The target is a DUF4283 domain-containing protein from the sunflower, *Helianthus annuus*; the sequence used may be only one domain of it. The binder is a nanobody, a single antibody domain that reaches its target mainly through three loops, CDR1 to CDR3. Both chains are numbered sequentially from their first residue, so the nanobody numbers do not follow an antibody scheme.

Target sequence: MLGKSKGVGESVSDVGGASGAGSVASEKTIIVPDRTSAFKELYGLAVVGRTVDLETLVDFNKLLKIAKTEFSRLHYLGGLSVLISFADEASAKRFLDSRGVWGPWFNKLEMWGGQSLPLERVAWLKLIGIPLHLLDMDVLMKVGELFGKVLHIPKISDGEQDLSIFRVGVLAEEASRIREAVTLKWKNRSFRVWVEEE

Starting nanobody sequence: QVQLQESGGGLVQAGGSLRLSCVASGRIDSNWLMVWFRQAPGKERKFVAAIRDEDTADAESVKGRFTISRDNAKNTVHLQMNSLKPEDTAVYYCHSINLDNGGSYWGKGTQVTVSS

Predicted starting complex, target first:
């Protein structure tokens, strides 16, 4: 199932309601001509889809490289999303109708005809300062979930050389880089963790 | 019309090996992509490995442990599975795709169980 995100393809948003992390003195604006329709040659010749996780995205790309067919042109759109272009409309429709072929990779596919697509990106977050006695995969998961759907959590084992920094992958829906503190509360004590996007 | 039959599954201890085979009833040539998938209980089917001609691809989770190969004389695709782990426990499916017309076929699957 493809997820939804805010902001992509919508009108320029402002920071109204004081919900943003920081203020900007001014935003720069350009006016895009009404006639603009990039990649119009792909209307009806491409499908857009979202893989279920990072492993599936990587594996699908590997499969397409050895398939060497006209439907193997893959464009990465950010996050877990891809656009697959075909030589003609019949090929695109045949692929869409072949759920047995694409079902293992995508929850949903749809023809791309120029519609707006949601903003998605994979954000790799450094988590710094988690106390050793709280270094648990559930804690890493909960911290990451504050910033998006968690796509990757590293394993924590006694074989790790560096326990001071952990990298968590999340599916972020905001363009702004993540850089902020998070408070862990445990047994009425508070611990401050720094989260910084790489 | 192609029918696929997997064999070679079974029960094995962690660290052990198994060799799966997928025999196709119809001719398989360079226009066919042959793929192994696996499905653990309650999970979606996941890619394992694929082969077309001499080119192969494998999932990151099995890299270095599983090897896909093909015997054109016997219309058979093999999956050599080494260093098996309990998380490799799944039903393994052979899947074929005709790259000319998009036709696809699935085998019935073979169970692989890896005990700790």
């Amino acid at each position: 199932m493809l997820g939804k995100s805010k902001g992509v393809g919508e009108s320029v948003s402002d920071v109204g309601g004081a919900s943003g992390a920081g203020s900007v003195a001014s935003e720069k604006t350009i006016i895009v001509p009404d006639r603009t329709s990039a990649f119009k040659e792909l209307y009806g010749l491409a499908v857009v889809g979202r893989t279920v996780d990072l492993e599936t995205l990587v594996d699908f790309n590997k499969l397409l490289k050895i398939a060497k067919t006209e439907f193997s042109r893959l464009h990465y759109l950010g996050g877990l999303s891809v656009l697959i272009s075909f030589a003609d409309e019949a090929s695109a429709k045949r692929f869409l109708d072949s759920r047995g072929v694409w079902g293992p990779w995508f929850n949903k596919l749809e023809m791309w005809g120029g519609q707006s697509l949601p903003l998605e990106r994979v954000a790799w977050l450094k988590l710094i300062g988690i106390p050793l006695h709280l270094l648990d995969m559930d804690v890493l998961m909960k911290v990451g979930e504050l910033f998006g759907k968690v796509l990757h959590i590293p394993k924590i084992s006694d074989g790790e050389q560096d326990l001071s920094i952990f990298r968590v992958g999340v599916l972020a829906e905001e363009a702004s880089r993540i850089r902020e503190a998070v408070t862990l509360k445990w047994k009425n004590r508070s611990f401050r963790v720094w989260v910084e996007e790489e | 019309q192609v029918q696929l039959q997997e064999s070679g599954g079974g029960l094995v201890q962690a660290g052990g090996s198994l060799r799966l085979s997928c025999v196709a009833s119809g001719r398989i040539d360079s226009n066919w992509l042959m793929v192994w998938f696996r499905q653990a209980p309650g999970k979606e089917r996941k890619f394992v490995a694929a082969i077309r001609d001499e080119d192969t691809a494998d999932a990151e989770s099995v890299k270095g442990r599983f090897t896909i190969s093909r015997d054109n004389a016997k219309n058979t695709v093999h999956l050599q599975m080494n260093s098996l782990k309990p998380e490799d426990t799944a039903v393994y499916y052979c899947h074929s795709i005709n790259l000319d017309n998009g036709g696809s076929y699935w085998g019935k699957g073979t169970q692989v169980t890896v005990s700790s």

The site on the target combined two helical stretches with nearby loops. It offered an oily patch (Leu63, Ile66, Ala67), a second greasy area (Val101, Pro104, Trp105), and charged residues around them, including Asp53, Asp59, Lys62 and Lys68. In the starting nanobody, Leu33 of CDR1 packed on target Leu63 and Ile66, while Ile97 of CDR3 packed on Val101. Arg52 and Asp55 of CDR2 reached Ala67 and Lys68. Framework residues contributed too: Phe37, Phe47 and Trp106 covered Pro104, Trp105 or Asp59, Lys46 paired with Asp53, and Glu60 paired with Lys62.

Every effect on binding described here was computed by a structure prediction model; none was measured in a laboratory. Each candidate carried one or two mutations to the parent sequence, the best design so far, and replaced it only if predicted to bind better.

The first candidate put valine in place of Leu33 in CDR1 and threonine in place of Ala50 in CDR2. The pair was expected to weaken binding severely, so the parent sequence stayed. Leu33 had packed on target Leu63 and Ile66, with Ala50 just grazing both. The model found no dependable placement for the variant, leaving no new contacts to compare. Threonine's polar group may have suited this oily patch poorly, but the two mutations were not separated.

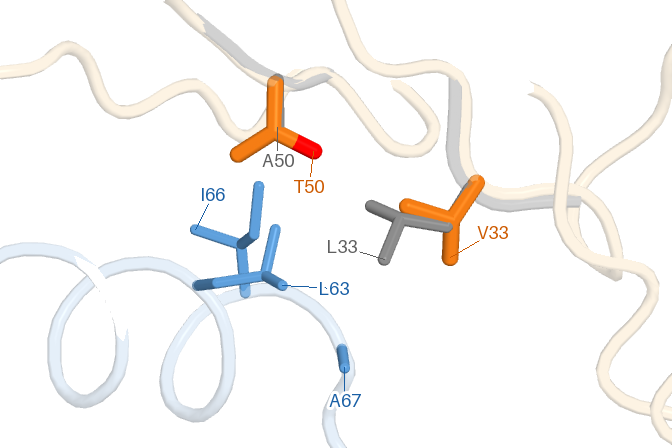
Valine in place of Leu33 and threonine in place of Ala50, laid onto the earlier design's pose, with old side chains in gray, new ones in orange and target Leu63, Ile66 and Ala67 in blue. Dashes in these pictures mark polar contacts in a single prediction; the description keeps to bonds found in a majority of the models.

Next came tyrosine in place of Ala50, with alanine in place of Gly102 in CDR3. With these mutations, predicted binding weakened greatly, and the candidate was dropped. Ala50 had lightly touched target Leu63 and Ile66, and Gly102 had lightly touched Ser98 and Val101. Again the model gave no trustworthy pose. Tyrosine is far bulkier than alanine and may have been too large for the space at position 50, though the paired change leaves this unproven.

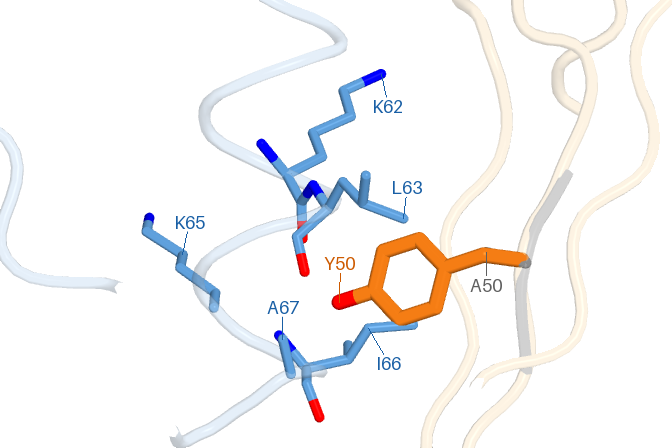
Tyrosine in place of Ala50, laid onto the earlier design's pose, near target Lys62, Leu63, Lys65, Ile66 and Ala67.

The third candidate carried tyrosine in place of Leu33 and threonine in place of Ser104 in CDR3. According to the prediction, it bound the target much worse than the parent sequence, which was kept. Leu33 had supplied oily contact with target Leu63 and Ile66; Ser104 had only brushed Gly100 and Val101. No reliable arrangement emerged. Tyrosine's larger, partly polar side chain may have fitted the patch badly, but the pair cannot assign the blame.

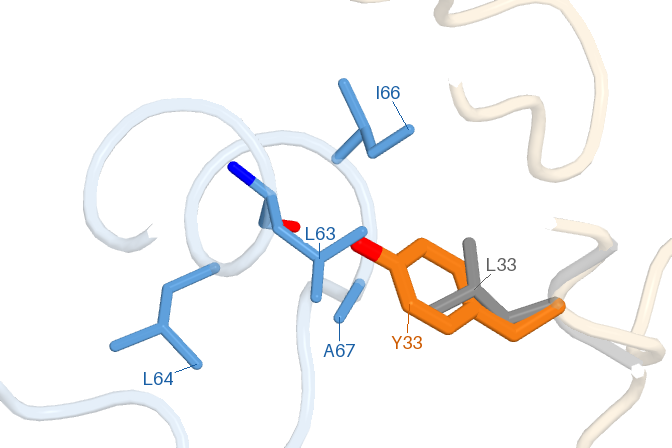
Tyrosine in place of Leu33, laid onto the earlier design's pose, near target Leu63, Leu64, Ile66 and Ala67.

Glutamate in place of Asp58 in CDR2 was tried alone: predicted binding held about steady against the parent sequence, which was retained. Residue 58 used its backbone, not its side chain, to hydrogen-bond with target Lys62, and that bond remained. A longer side chain with the same negative charge probably mattered little for that reason.

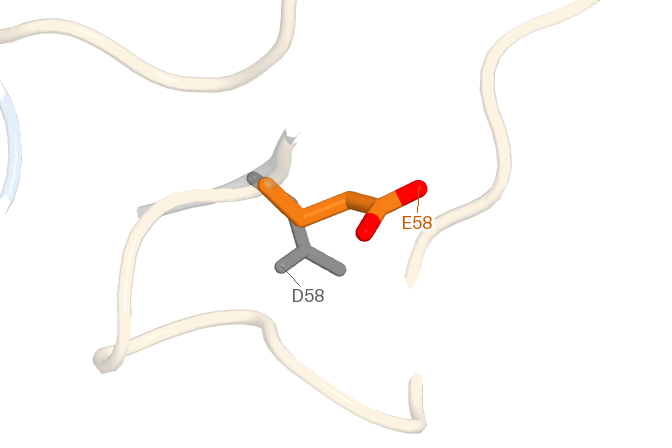
Glutamate in place of Asp58, with no target residue close enough to be drawn.

Another candidate combined histidine in place of Ala57 in CDR2 with lysine in place of Asn101 in CDR3. In this variant, the predicted interaction with the target was weakened, and the parent sequence stayed. Ala57 had packed on target Lys62 and Ile66. His57 instead hydrogen-bonded to Asp59 and packed on Asp59 and Lys62, while residue 101 lost its faint touch on Arg94. Nearby, the Asp58 backbone bond and the Glu60 salt bridge, both to Lys62, disappeared. Those losses may have outweighed the new contacts.

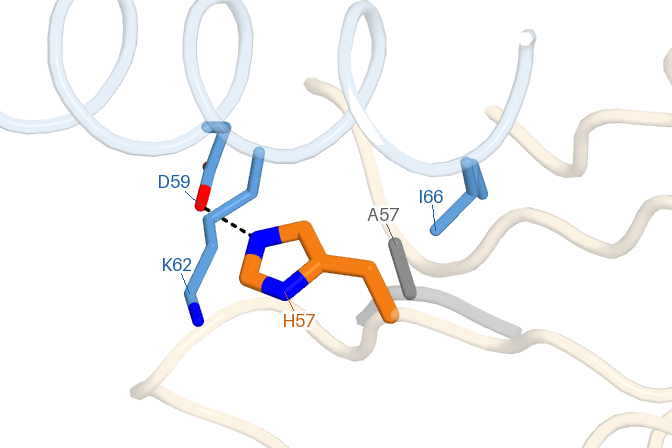
Histidine in place of Ala57, near target Asp59, Lys62 and Ile66.

Tryptophan then took the place of Gly102 in CDR3. Due to this single mutation, the predicted interaction was reinforced, and the candidate became the new parent sequence. Glycine, with no side chain to offer, had barely met target Ser98 and Val101. Trp102 packed on both and also on Phe71, Arg94 and Phe95. The large aromatic surface probably helped by covering this partly greasy region.

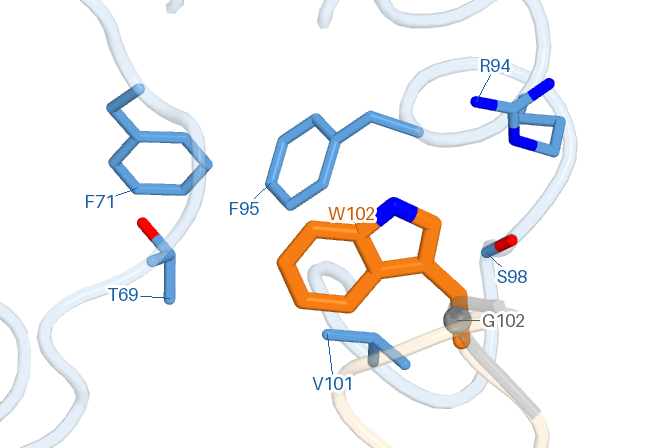
Tryptophan in place of Gly102, near target Thr69, Phe71, Arg94, Phe95, Ser98 and Val101.

On that new parent, aspartate replaced Leu33 and leucine replaced Ile97. The pair was expected to weaken binding drastically, so neither mutation was carried forward. Leu33 had packed on target Leu63 and Ile66, and Ile97 on Val101. No dependable pose was returned. A negative charge is a poor match for an oily patch, a plausible cause, although the change at position 97 may have contributed.

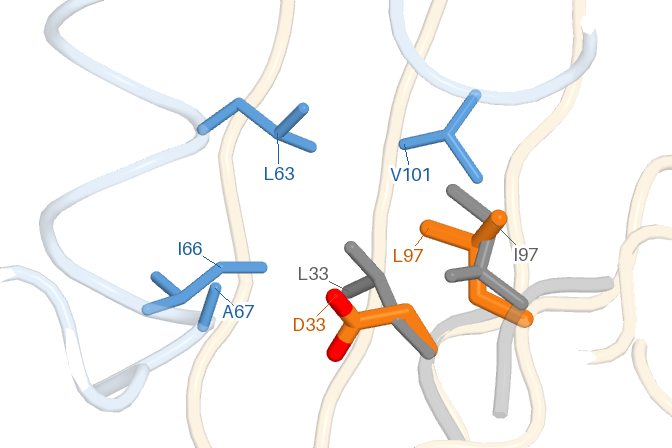
Aspartate in place of Leu33 and leucine in place of Ile97, laid onto the earlier design's pose, near target Leu63, Ile66, Ala67 and Val101.

The next candidate had valine in place of Ala50 and serine in place of His95 in CDR3. With these mutations, predicted binding stayed about level, and the parent sequence was kept. Val50 packed on target Leu63 and Ile66, where alanine had only grazed them, while Ser95 lost a light touch on Gly100. Leu33 also gained Ala67 and Trp102 gained a backbone hydrogen bond to Ser98, but Asp55 lost Ile66 and Ala57 lost Lys62. Gains and losses may have roughly cancelled.

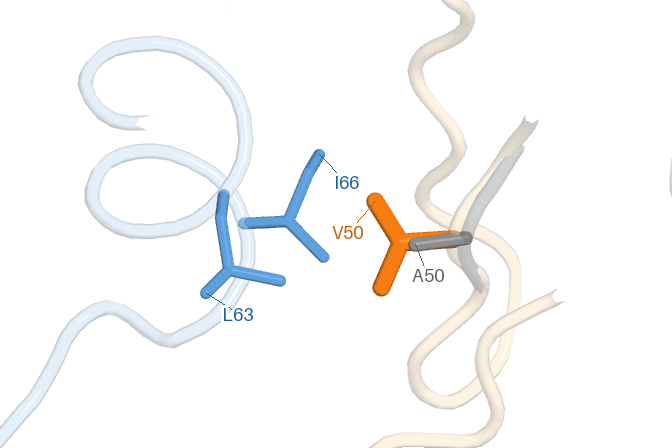
Valine in place of Ala50, near target Leu63 and Ile66.

Glycine was placed at position 54 of CDR2 instead of glutamate. According to the prediction, this variant bound the target about as well as the parent sequence, which remained in place. Neither Glu54 nor Gly54 made a steady contact with the target, so removing the charged side chain probably cost little.

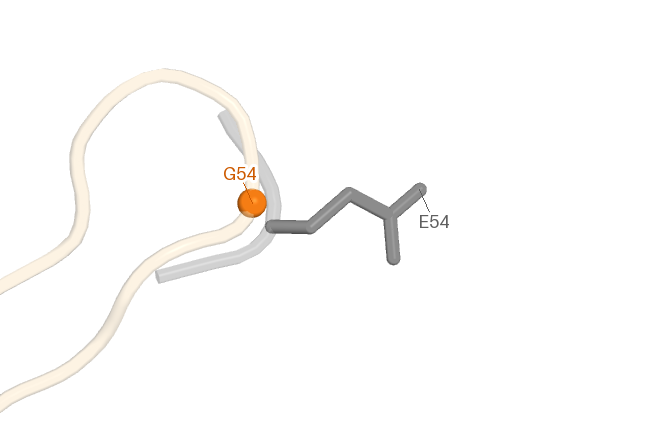
Glycine in place of Glu54, with no target residue close enough to be drawn.

Valine in place of Leu33 returned, now with isoleucine in place of Val35, also in CDR1: predicted binding was about the same as for the parent sequence, which was retained. Val33 only skimmed target Leu63 and Ile66, where leucine had packed, and residue 35 kept its slight touch on Leu63. The thinner contact alone would suggest a loss, so the contacts do not fully explain the result. Both new side chains did remain oily.

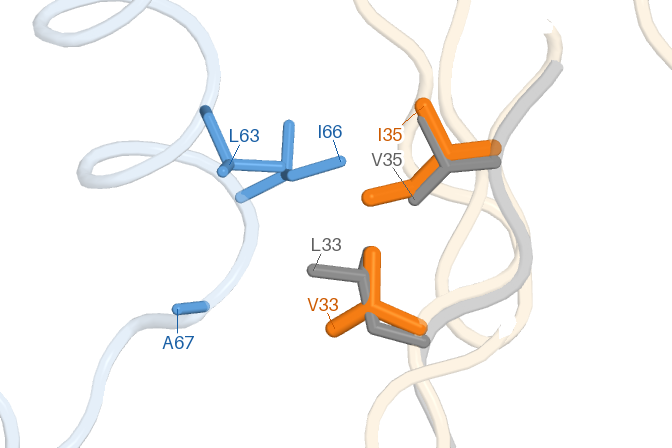
Valine in place of Leu33 and isoleucine in place of Val35, near target Leu63, Ile66 and Ala67.

Glutamate in place of Asp58 was also tested again, this time alongside Trp102. In this variant, the predicted interaction with the target was preserved at about the same strength, and the parent sequence did not change. The backbone hydrogen bond from residue 58 to target Lys62 persisted, again consistent with a side chain of minor importance.

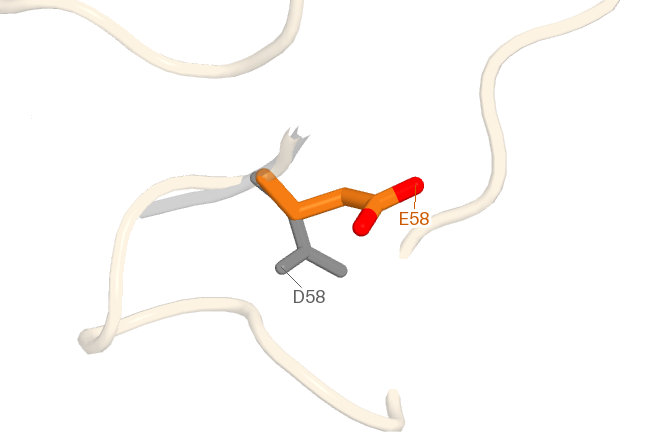
Glutamate in place of Asp58 in the later parent, with no target residue close enough to be drawn.

Methionine was then substituted for Leu33. Due to this mutation alone, the predicted interaction was neither clearly helped nor harmed, so leucine was kept. Met33 packed on target Leu63 and Ile66, as leucine had, and added Ala67. Both side chains are oily and similar in size, which probably explains the close match.

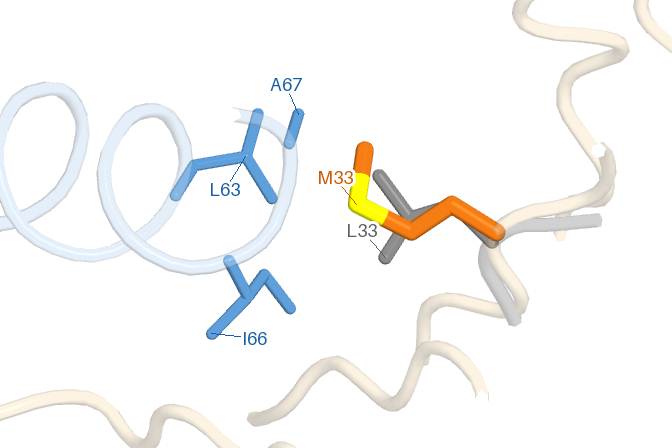
Methionine in place of Leu33, near target Leu63, Ile66 and Ala67.

Serine in place of Asn31 in CDR1 was paired with glutamine in place of Arg52 in CDR2. The pair was expected to improve binding, and both mutations entered the parent sequence. Residue 31 had no steady target contact before or after. Arg52 had packed on target Ala67 and hydrogen-bonded to its backbone; Gln52 did the same with Lys68. Asp53 gained a salt bridge with Lys68 as Asp55 lost its own. Removing arginine's positive charge near Lys68 may have eased repulsion, but the mutations were not tested apart.

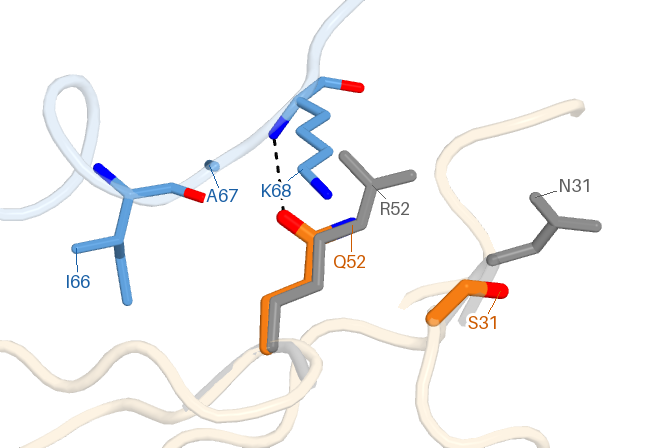
Glutamine in place of Arg52 and serine in place of Asn31, near target Ile66, Ala67 and Lys68.

In the updated parent, leucine replaced His95 and asparagine replaced Trp102. With these mutations, predicted binding weakened, and the parent sequence stayed. His95 had hydrogen-bonded to the backbone of target Gly100, a bond Leu95 did not make. Trp102 had spanned Thr69, Glu70, Phe71, Arg94, Phe95, Ser98 and Val101, with a hydrogen bond to Glu70; Asn102 kept only Ser98 and Val101. The smaller, polar side chain probably covered too little, though the loss at 95 may also have counted.

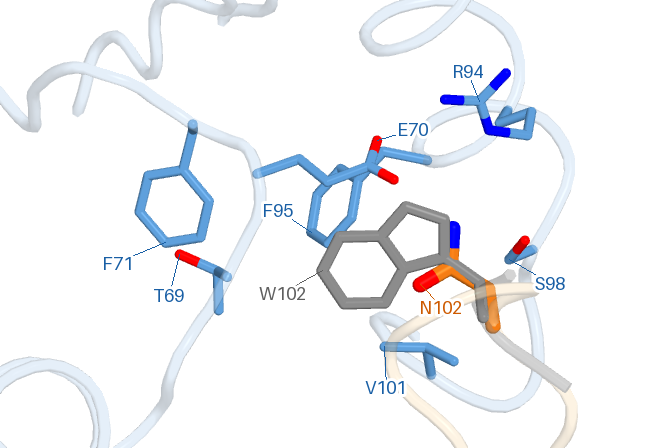
Asparagine in place of Trp102, near target Thr69, Glu70, Phe71, Arg94, Phe95, Ser98 and Val101.

Aspartate in place of Gln52 was combined with tyrosine in place of Ile97. According to the prediction, this variant bound the target far worse than the parent sequence, which was kept. Gln52 had held target Lys68, and Ile97 had packed on Val101. No trustworthy pose resulted. Aspartate's charge might have been expected to suit Lys68, so the failure is not explained by charge there; tyrosine's extra bulk against Val101 is one possibility.

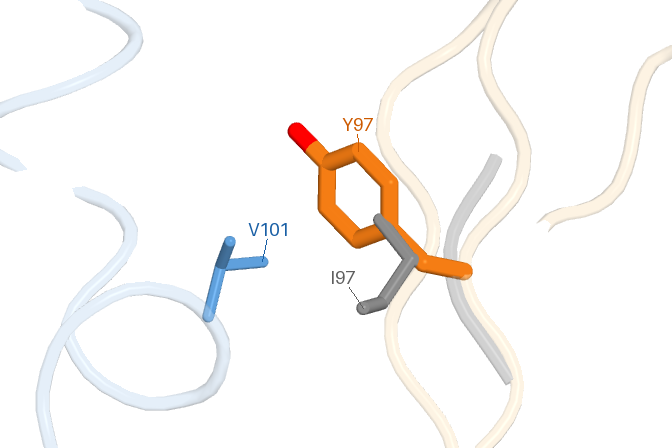
Tyrosine in place of Ile97, laid onto the earlier design's pose, near target Val101.

Tyrosine in place of Ala57 was joined by isoleucine in place of Trp102: predicted binding deteriorated sharply against the parent sequence, and neither mutation was kept. Tyr57 gained contacts with target Asp59 and Lys62 while still packing on Ile66. Ile102, however, touched only Arg94 and Phe95 of tryptophan's many partners. The Asp58 backbone bond and the Glu60 salt bridge to Lys62 were also lost. Isoleucine's smaller surface may have been part of the problem, but the pair hides each share.

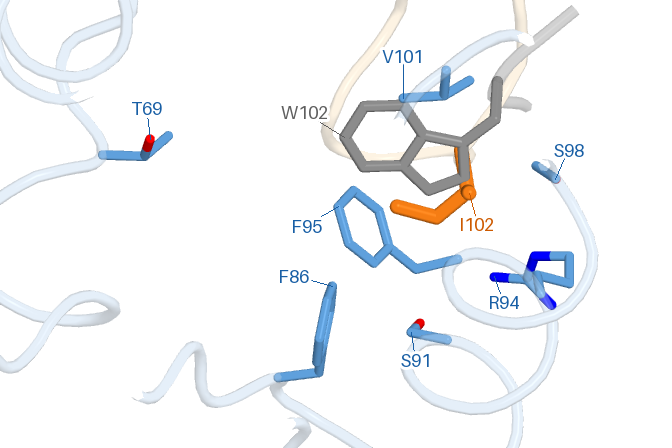
Isoleucine in place of Trp102, near target Thr69, Phe86, Ser91, Arg94, Phe95, Ser98 and Val101.

The best design overall was therefore the parent sequence carrying serine at 31, glutamine at 52 and tryptophan at 102. It was predicted to bind far better than the starting nanobody.

Final nanobody sequence: QVQLQESGGGLVQAGGSLRLSCVASGRIDSSWLMVWFRQAPGKERKFVAAIQDEDTADAESVKGRFTISRDNAKNTVHLQMNSLKPEDTAVYYCHSINLDNWGSYWGKGTQVTVSS

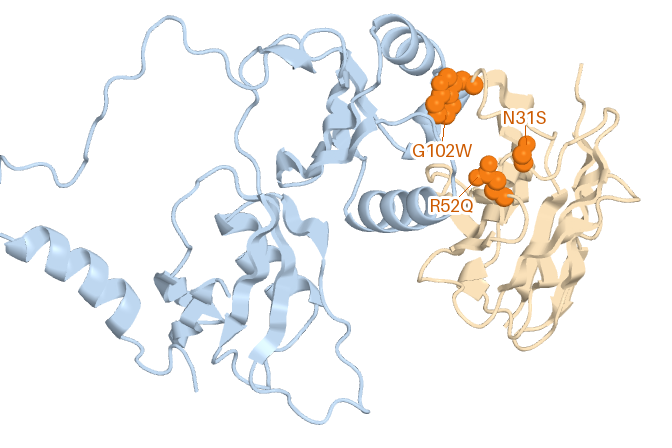
The whole final complex, with the target in pale blue, the binder in pale orange and the side chains that differ from the start as orange spheres.

Taken together, the predictions favor a binder that covers this target's oily surfaces while keeping its charged contacts. The clearest lesson is at binder position 102, where tryptophan alone improved on glycine by spreading over the region from target Phe71 to Val101. Asparagine and isoleucine there covered less and fared worse, though always beside a second mutation.

Position 33 favors a medium-sized oily side chain against target Leu63 and its neighbors. Leucine and methionine served about equally, and valine was tolerated in one pair but not in another. Aspartate and tyrosine appeared only in failing pairs, so charge or extra bulk there is best avoided, with some doubt. Position 50 seems to favor something small and oily: alanine or valine, rather than threonine or tyrosine. Position 57 likewise looks safest as alanine, since histidine and tyrosine both coincided with lost contacts to Lys62.

At position 52, glutamine beside Lys68 is favored over arginine, although serine at 31 arrived with it. Isoleucine at 97 is worth keeping against Val101; its replacements failed, but never alone. Positions 54 and 58 tolerated the changes tried. Lys46, Asp53 and Glu60 supply charges opposite the target's own, while Phe37, Phe47 and Trp106 cover Pro104, Trp105 or Asp59. None of these six was mutated, so their value is inferred only from their contacts.